# Side-chain replacements in a nanobody modelled against an ester cyclase

A protein surface built from loops and helices mixes charges, nonpolar groups and exposed backbone. A binder has to displace water from that surface and compensate the polar groups it buries. Here the target is an ester cyclase from Pseudomonadota, and the binder is a 116-residue nanobody.

Target sequence: MAGTNHDALSDFIEVVFNRGDTEAADGYFEPSLVDHAPWPDQPATVAGFKAGLAELRSSFPDLRMVLERTVVEGDLVVGHCTMSGTHLGEFMGAAPSGRTFSVEAIDIVRMRDGRIAEHWGVVDEAGIARQLGLSA

Starting nanobody: EVQLVESGGGQVETGGSLRLSCQASGSIFSNSVFAWFRQRPGKEREFVATIYLGDGSTTYGSSVKGRFTISRDNAKSTVYLQMNSLKPEDTAVYYCYAYVNEEPSWGQGTQVTVSS

Modelled complex:
Amino acid sequence: MAGTNHDALSDFIEVVFNRGDTEAADGYFEPSLVDHAPWPDQPATVAGFKAGLAELRSSFPDLRMVLERTVVEGDLVVGHCTMSGTHLGEFMGAAPSGRTFSVEAIDIVRMRDGRIAEHWGVVDEAGIARQLGLSA
Amino acid sequence: EVQLVESGGGQVETGGSLRLSCQASGSIFSNSVFAWFRQRPGKEREFVATIYLGDGSTTYGSSVKGRFTISRDNAKSTVYLQMNSLKPEDTAVYYCYAYVNEEPSWGQGTQVTVSS
């Protein structure tokens, strides 16, 4: 159980985030996903997640998430991640700078029948902005 | 995995033109991103232009927009940077960047020198 839920999160990160296969995303989520931390300006749905990720990858085509460590407790999986990218498209109203970022993120998912049913998370957004020279 | 070789650098007078080429070896996919960066003397490496190989969409740095054009020839695995109306401040080492198969690659750089 614990290893299966870990593998599901790891697989999701590699296929969806790192390879950008947004069509595959539907297979990783429950259709009735409860997302407590949707992408900015996106609905808290699977469709909103896919749209937000596509937007983020348009800014950072080399977007990458590395799962550094995982804690599994029952049906919850907590992932400590490093997120990185190169500013090669418009982001937060700013033209590409060519700067890179590397920040930490924490994601918590509740798994049901091998799919993500619920999501919480934070990403160091201030760190991204600072590293790209967009704000203090 | 992907090797990048820049060419076409050299010396040119103010107002002149140069065309840089970036030849890629290895596997290249339609979802690949290519870019040009440059490093001017005493400055950090800065963004010049990006092209997405899938649909050919492009983005330019503000200091080069309207003067530089990035383009591609997917059959030859080559990306170009046409530089027109060159200025002394365009003097830099120009680097090709590619993101292919989830891995970034950098070329060795090619020197462009614009005399006043």
């Amino acid at each position: 159980m614990a290893g299966t839920n870990h593998d599901a999160l790891s697989d999701f990160i590699e296929v969806v985030f790192n390879r950008g296969d947004t069509e595959a995303a539907d297979g990783y989520f429950e259709p009735s996903l409860v997302d407590h931390a949707p992408w900015p300006d996106q609905p808290a749905t699977v469709a909103g997640f896919k749209a937000g990720l596509a937007e983020l990858r348009s800014s950072f085509p080399d977007l990458r998430m590395v799962l550094e460590r995982t804690v599994v407790e029952g049906d919850l999986v907590v992932g400590h991640c490093t997120m990185s990218g190169t500013h090669l498209g418009e982001f937060m109203g700013a033209a590409p700078s060519g700067r890179t970022f590397s920040v930490e993120a924490i994601d918590i998912v509740r798994m049901r029948d091998g799919r993500i049913a619920e999501h919480w998370g934070v990403v160091d957004e201030a760190g991204i902005a600072r590293q790209l020279g967009l704000s203090a | 995995e992907v090797q990048l070789v820049e060419s076409g650098g050299g010396q040119v007078e103010t107002g002149g033109s140069l065309r840089l080429s970036c030849q890629a070896s290895g596997s290249i996919f339609s979802n690949s991103v290519f870019a040009w960066f440059r490093q001017r003397p005493g400055k950090e490496r800065e963004f010049v232009a990006t092209i997405y190989l899938g649909d050919g969409s492009t983005t330019y740095g503000s200091s080069v927009k309207g003067r530089f054009t990035i383009s591609r020839d997917n059959a030859k695995s080559t990306v170009y940077l046409q530089m027109n109306s060159l200025k002394p401040e365009d003097t830099a080492v120009y680097y090709c960047y590619a993101y292919v198969n989830e891995e970034p690659s950098w070329g060795q750089g090619t020197q462009v020198t614009v005399s006043s």

Every structure and binding outcome here comes from computation, with no experimental measurement behind it. A script chooses the replacements, always in the binder, and each trial is built on and compared with the best design so far. Numbering is sequential along each chain and follows no antibody scheme.

## Trial 1: Thr59→Arg, Tyr97→Asp, Glu102→Arg

Thr59 in CDR2 becomes arginine, while Tyr97 and Glu102 in CDR3 become aspartate and arginine. The starting nanobody has no reliable placement on the target, so their contacts are unknown. For these replacements, the model expects binding to fall. The placement stays uncertain and offers no explanation, and the starting design is kept.

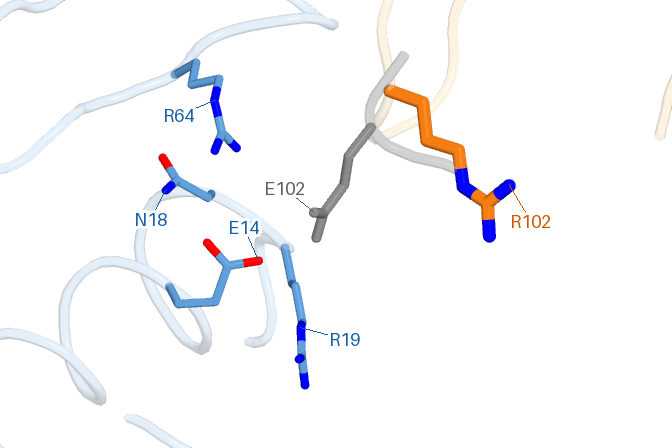
Binder Glu102→Arg, with the old side chain gray, the new one orange, and target Glu14, Asn18, Arg19 and Arg64 blue. In every panel, a dashed line is a polar contact in that particular model; the description keeps to bonds found in a majority of the models.

## Trial 2: Thr59→Ser, Glu102→Arg

Thr59 loses a methyl group and position 102 again reverses its charge, with no known partners for either. The variant shows reduced predicted binding. It too lacks a dependable pose. Both trials so far share Arg102, but neither isolates it.

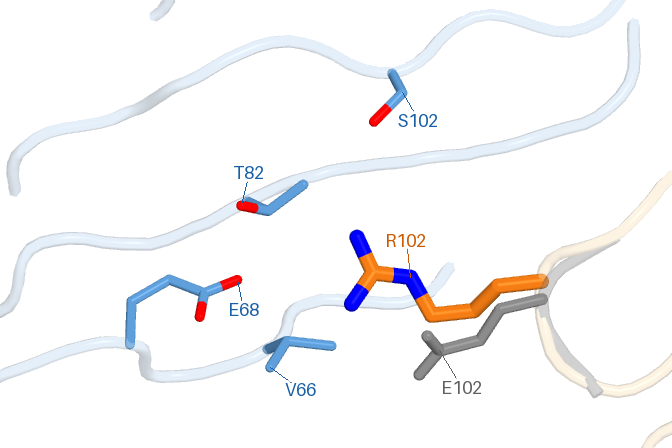
Binder Glu102→Arg with target Val66, Glu68, Thr82 and Ser102, the old binder laid onto the new pose.

## Trial 3: Phe29→Pro, Tyr52→Trp, Leu53→Ile

Phe29 in CDR1 becomes proline, while Tyr52 and Leu53 in CDR2 become tryptophan and isoleucine. None has established contacts. The model says the combination greatly strengthens the interface, and all three replacements are carried forward.

A defined pose emerges, with Trp52 lying against target Ser58, Pro61 and Gly89. Its broad indole plausibly suits these small residues and the proline ring. Binder Pro29 and Ile53 make no lasting contact but may shape their loops, so the credit cannot be divided.

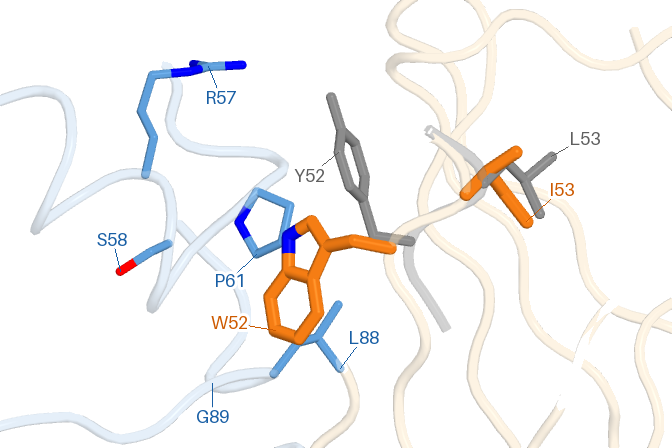
Binder Tyr52→Trp and Leu53→Ile with target Arg57, Ser58, Pro61, Leu88 and Gly89.

## Trial 4: Trp52→Leu, Tyr97→Lys

Leucine replaces the indole over target Ser58, Pro61 and Gly89, and lysine replaces Tyr97, which touches target Leu88. The pair renders the binder far less potent in the prediction. The model can no longer place it reliably, perhaps because two aromatic faces disappear at once.

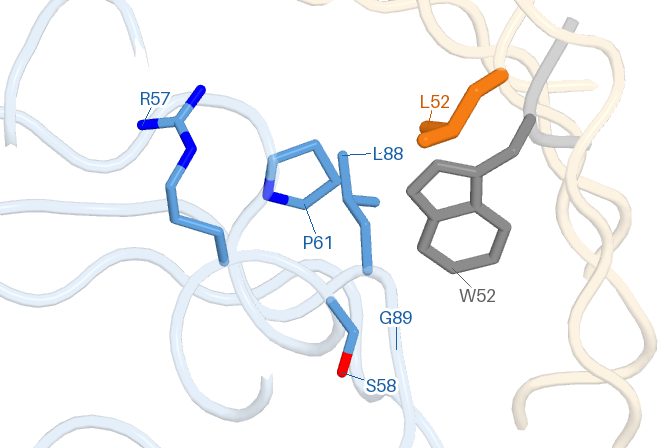
Binder Trp52→Leu with target Arg57, Ser58, Pro61, Leu88 and Gly89.

## Trial 5: Thr59→Ile

Binder Thr59 hydrogen-bonds to the backbone of target Leu88 and rests on target Pro96. For Thr59→Ile, the model expects binding to fall sharply. Isoleucine keeps the proline contact but has no hydroxyl for the bond. Binder Phe47 also loses target Gly98, and binder Thr50 stops packing against target Leu88, suggesting that the disturbance spreads with nothing gained in return.

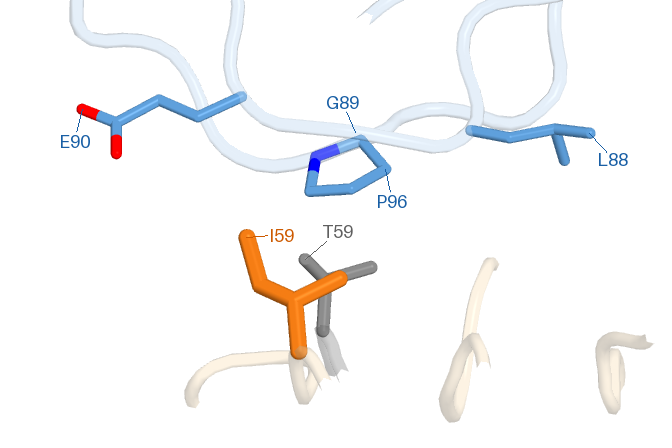
Binder Thr59→Ile with target Leu88, Gly89, Glu90 and Pro96.

## Trial 6: Tyr99→Glu

Binder Tyr99, in CDR3, lies against target Pro61 and Asp62. The Tyr99→Glu variant shows greatly reduced binding in the model. No dependable pose remains. A likely reason is that glutamate removes the ring covering the proline and brings negative charge toward the aspartate.

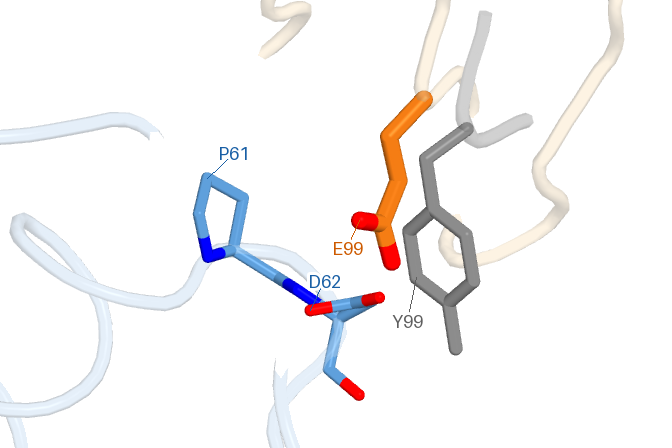
Binder Tyr99→Glu with target Pro61 and Asp62.

## Trial 7: Thr59→Ile, Tyr97→Gln

Isoleucine and glutamine replace two residues that meet target Leu88: Thr59, which bonds to its backbone and also touches target Pro96, and Tyr97. The model says the pair severely weakens the interface. The placement becomes uncertain. Ile59 is already costly alone, so the effect of glutamine is unresolved.

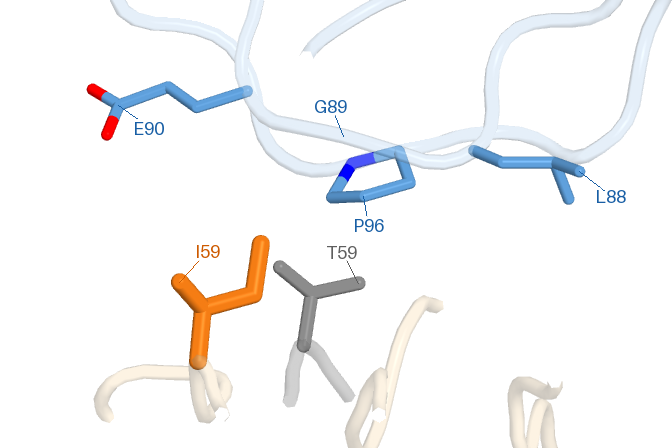
Binder Thr59→Ile beside target Leu88, Gly89, Glu90 and Pro96.

## Trial 8: Tyr99→His

Histidine puts a smaller ring where Tyr99 meets target Pro61 and Asp62. This is predicted to render the binder much less potent. His99 touches the aspartate but not the proline. Binder Phe47 loses target Ser97, while target Leu88 loses its packing with binder Thr50 and its bond to binder Thr59. Aromatic character alone seems insufficient, and reaching the proline may help seat the whole nanobody.

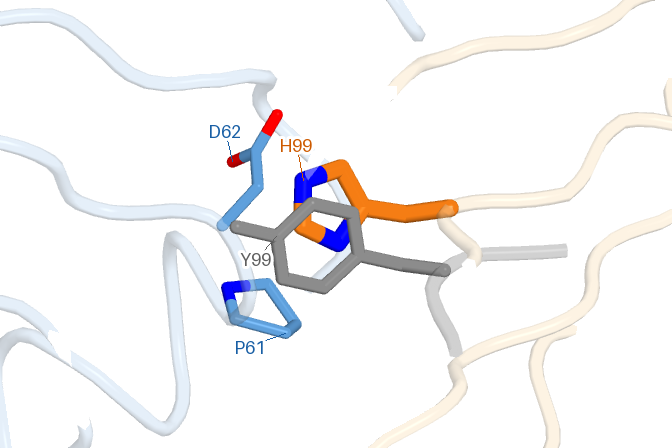
Binder Tyr99→His with target Pro61 and Asp62.

## Trial 9: Trp52→His, Thr59→Glu

Histidine replaces Trp52 over target Ser58, Pro61 and Gly89, and glutamate replaces Thr59 at target Leu88 and Pro96. For this pair, the model expects binding to drop steeply.

His52 retains only target Pro61. Glu59 touches target Gly89 and bonds to the backbone of target Glu90, but sits near that residue's negative charge. Binder Glu44 gains a salt bridge to target Arg99, while binder Phe47 and Thr50 lose packing on target Leu88. Lost coverage and repulsion probably outweigh the new polar contacts.

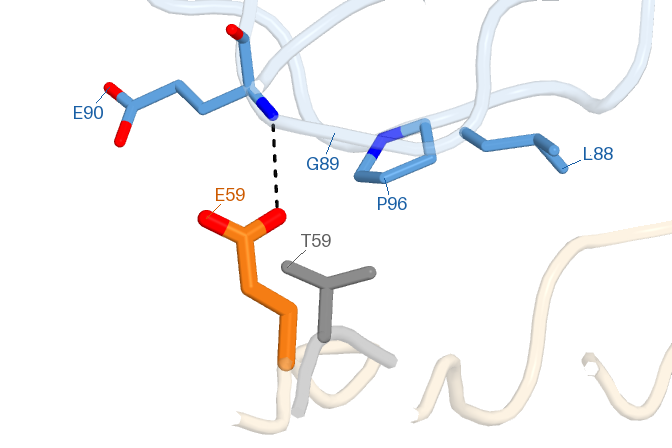
Binder Thr59→Glu with target Leu88, Gly89, Glu90 and Pro96.

## Trial 10: Val33→Thr

Binder Val33, in CDR1, touches target Pro61, and threonine swaps one of its methyl groups for a hydroxyl. The variant shows much weaker predicted binding. Its pose is no longer well defined. Since the shapes are so similar, the likely cost is burying a polar group against a nonpolar ring.

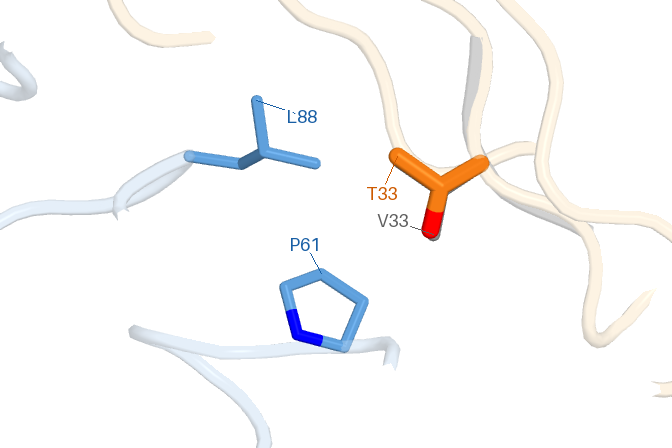
Binder Val33→Thr with target Pro61 and Leu88, the variant laid onto the earlier design's pose.

## Trial 11: Tyr97→Arg

Binder Tyr97 rests against target Leu88. The model says Tyr97→Arg greatly weakens the interface. Arginine finds no stable partner. Binder Tyr99 trades target Pro61 for target Leu88, and binder Glu102 loses its salt bridge to target Arg19. The ring at 97 may therefore both cover the leucine and hold the rest of CDR3 in place.

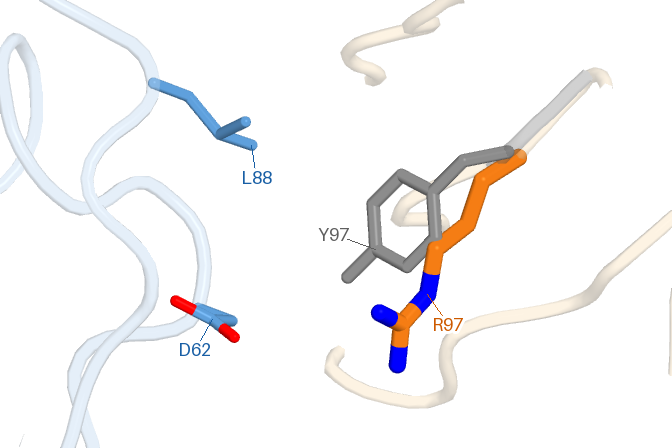
Binder Tyr97→Arg with target Asp62 and Leu88.

## Trial 12: Tyr97→Leu, Tyr99→Trp, Glu102→Ser

Leucine replaces Tyr97 at target Leu88, and tryptophan replaces Tyr99 at target Pro61 and Asp62. Serine replaces Glu102, which forms salt bridges with target Arg19 and Arg64 but lies near target Glu14. Together they render the modelled binder far less potent.

Leu97 has no persistent contact, and Trp99 meets target Asp62 and Leu88 but misses the proline. Ser102 hydrogen-bonds to target Arg57 and the backbone of target Asn18. The shift at 99 resembles trial 11, hinting at a shared cause in the loss of Tyr97, though any of the three could contribute.

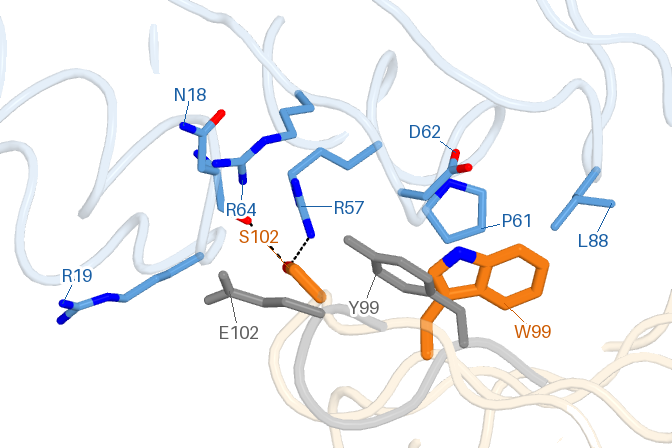
Binder Glu102→Ser and Tyr99→Trp with target Asn18, Arg19, Arg57, Pro61, Asp62, Arg64 and Leu88.

## Trial 13: Trp52→Phe, Glu102→Leu

Phenylalanine replaces Trp52 over target Ser58, Pro61 and Gly89, and leucine replaces the glutamate paired with target Arg19 and Arg64. For these replacements, the model expects binding to fall. Phe52 keeps the serine and proline but misses the glycine, Leu102 leans on target Arg19, and binder Thr50 loses its packing on target Leu88. Either the smaller ring or the missing salt bridges could be responsible.

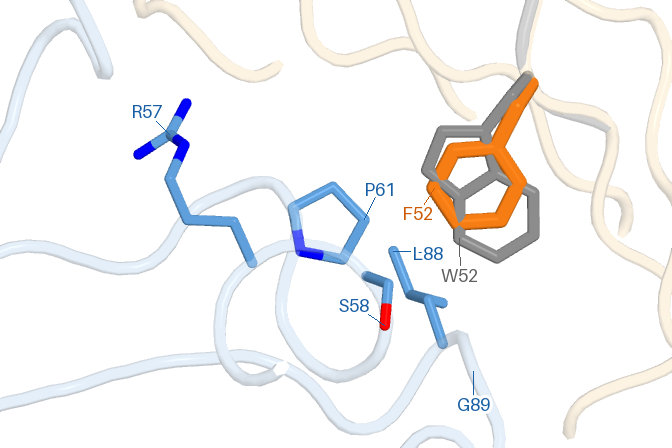
Binder Trp52→Phe with target Arg57, Ser58, Pro61, Leu88 and Gly89.

## Trial 14: Asn31→Asp, Glu102→Asp

Aspartate replaces both Asn31, a CDR1 residue without a consistent contact, and Glu102, which bridges target Arg19 and Arg64. The variant shows reduced binding in the calculation. Asp31 finds no steady partner, and Asp102 only grazes target Arg64. The shorter acid probably cannot reach to form the salt bridges, although the added charge at 31 may also matter.

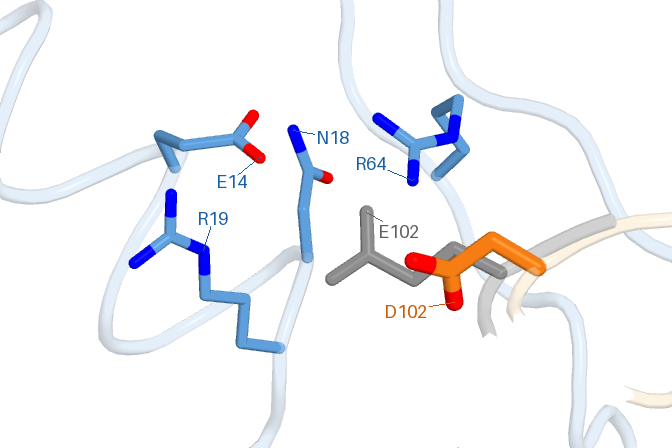
Binder Glu102→Asp with target Glu14, Asn18, Arg19 and Arg64.

## Trial 15: Thr59→Phe

The best design so far is still that of trial 3, where binder Thr59 bonds to the backbone of target Leu88 and touches target Pro96. The model says Thr59→Phe strengthens the interface, and the replacement is carried forward.

Phe59 keeps the proline contact and gives up the bond. Around target Leu88, binder Val33 gains packing and Trp52 gains a backbone hydrogen bond, while binder Phe37 loses packing and Thr50 loses its own backbone bond. Binder Glu102 now rests on target Arg19, clear of target Glu14. Isoleucine also touches the proline, so the difference may be that a flat ring permits this resettling.

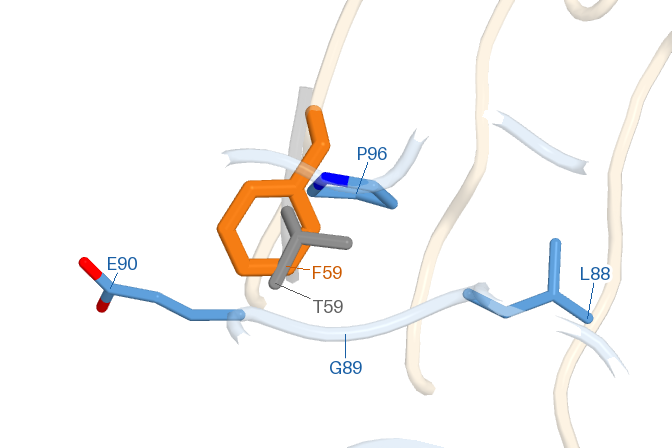
Binder Thr59→Phe with target Leu88, Gly89, Glu90 and Pro96.

## Trial 16: Ala35→Pro, Thr50→Ile, Tyr99→Phe

Proline replaces Ala35, which just brushes target Leu88, and isoleucine replaces Thr50, which presses against the same leucine. Tyr99, at target Pro61 and Asp62, loses its hydroxyl. The set is predicted to render the binder far less potent. No reliable pose is available to explain why. Proline may distort the strand that carries it, but none of these replacements is tested alone.

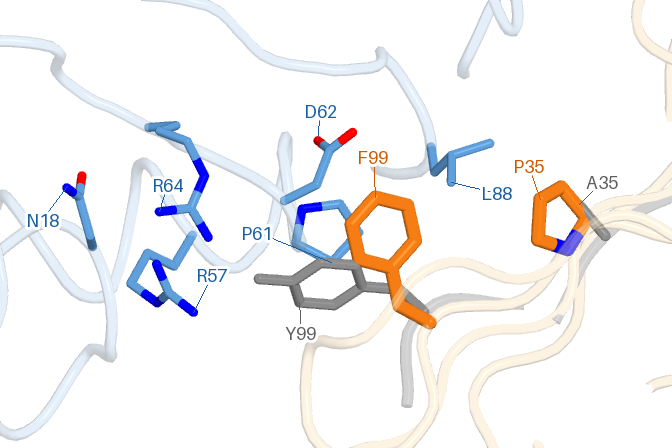
Binder Tyr99→Phe and Ala35→Pro with target residues including Pro61, Asp62 and Leu88, the variant laid onto the earlier design's pose.

## Trial 17: Ala35→Asp, Phe59→Tyr, Tyr97→Gly

Aspartate replaces Ala35 at the edge of target Leu88, and Phe59, on target Pro96, gains a hydroxyl. Glycine replaces Tyr97, which touches the leucine and now hydrogen-bonds to target Asp62. For this combination, the model expects a large fall in binding. The placement becomes unreliable. Adding a charge and removing a ring beside the leucine are plausible causes, and Tyr59 cannot be judged separately.

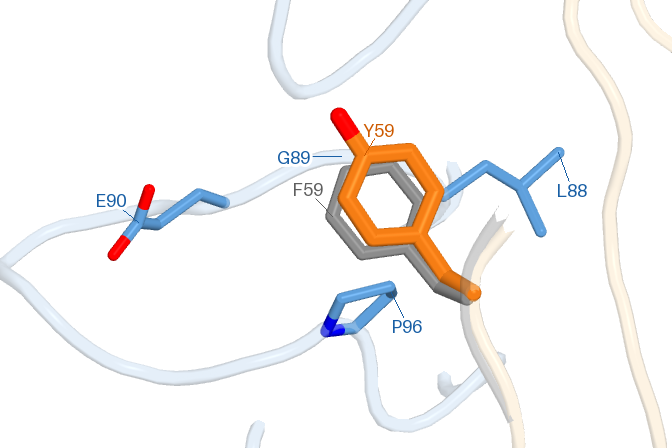
Binder Phe59→Tyr with target Leu88, Gly89, Glu90 and Pro96, the variant laid onto the earlier design's pose.

## Trial 18: Phe59→Trp, Glu102→Leu

Tryptophan replaces Phe59 on target Pro96, and leucine replaces Glu102 on target Arg19. The variant shows improved predicted binding, and both replacements are kept.

Trp59 spreads across target Glu90, Ala95 and Pro96, while Leu102 maintains the arginine contact. The larger ring plausibly adds buried surface. Unlike in trial 13, the glutamate being replaced makes no salt bridges, so leucine may cost little. Their separate contributions remain unknown.

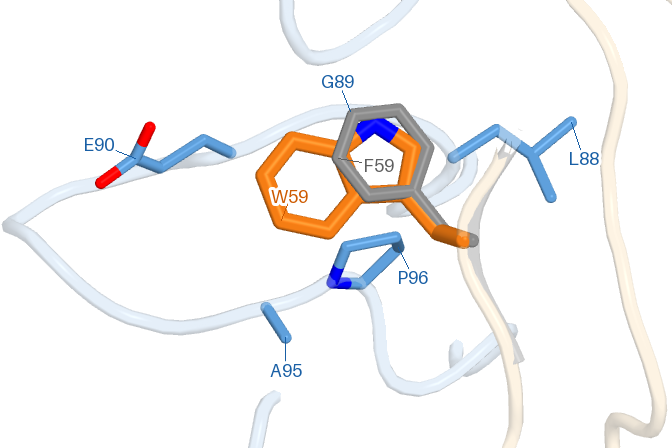
Binder Phe59→Trp with target Leu88, Gly89, Glu90, Ala95 and Pro96.

## The design with Phe29→Pro, Tyr52→Trp, Leu53→Ile, Thr59→Trp and Glu102→Leu

The best design overall combines the replacements of trials 3, 15 and 18. Its interface is confidently modelled, and its predicted binding is far better than that of the starting nanobody.

Final sequence: EVQLVESGGGQVETGGSLRLSCQASGSIPSNSVFAWFRQRPGKEREFVATIWIGDGSTWYGSSVKGRFTISRDNAKSTVYLQMNSLKPEDTAVYYCYAYVNLEPSWGQGTQVTVSS

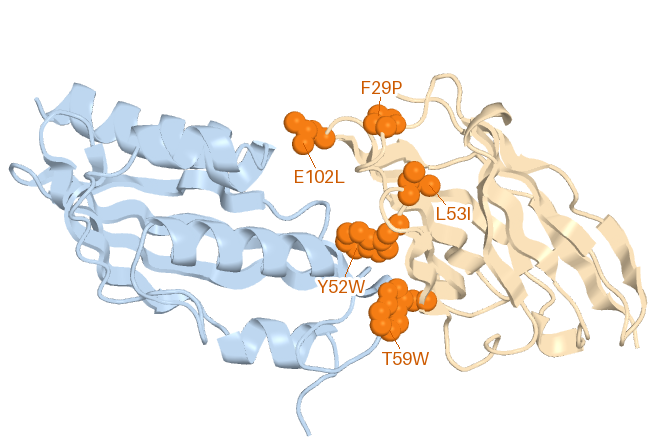
The whole final complex, with the target pale blue, the binder pale orange and the side chains that differ from the start as orange spheres.

## What this target wants from a binder

The predictions favor broad aromatic and nonpolar coverage of the target loops bearing Pro61, Leu88 and Pro96. Binder Trp52 and Val33 each span target Pro61 and Leu88, and the tryptophan also bonds to the leucine's backbone. Binder Tyr97 and Thr50 add to the packing around that leucine, and binder Tyr99 covers target Pro61 and Asp62. The binder's framework takes part too, with Phe47 against target Leu88 and Pro96 through Gly98, and Phe37 against target Gly98.

At binder position 59, the predictions favor an aromatic ring facing target Pro96. Phenylalanine helps on its own, and tryptophan does better still when paired with Leu102. Position 102 appears to depend on context, with glutamate forming salt bridges in one arrangement and leucine lying along target Arg19 in another.

The predictions most clearly disfavor threonine at binder position 33, isoleucine at 59, arginine at 97, and histidine or glutamate at 99, each tested alone. Every variant that shrinks Trp52 or replaces Tyr97, Tyr99 or Ala35 also fares worse, though often alongside other changes. Overall, the model favors keeping large rings on the target's prolines and leucine, and does not reward trading that coverage for new polar contacts.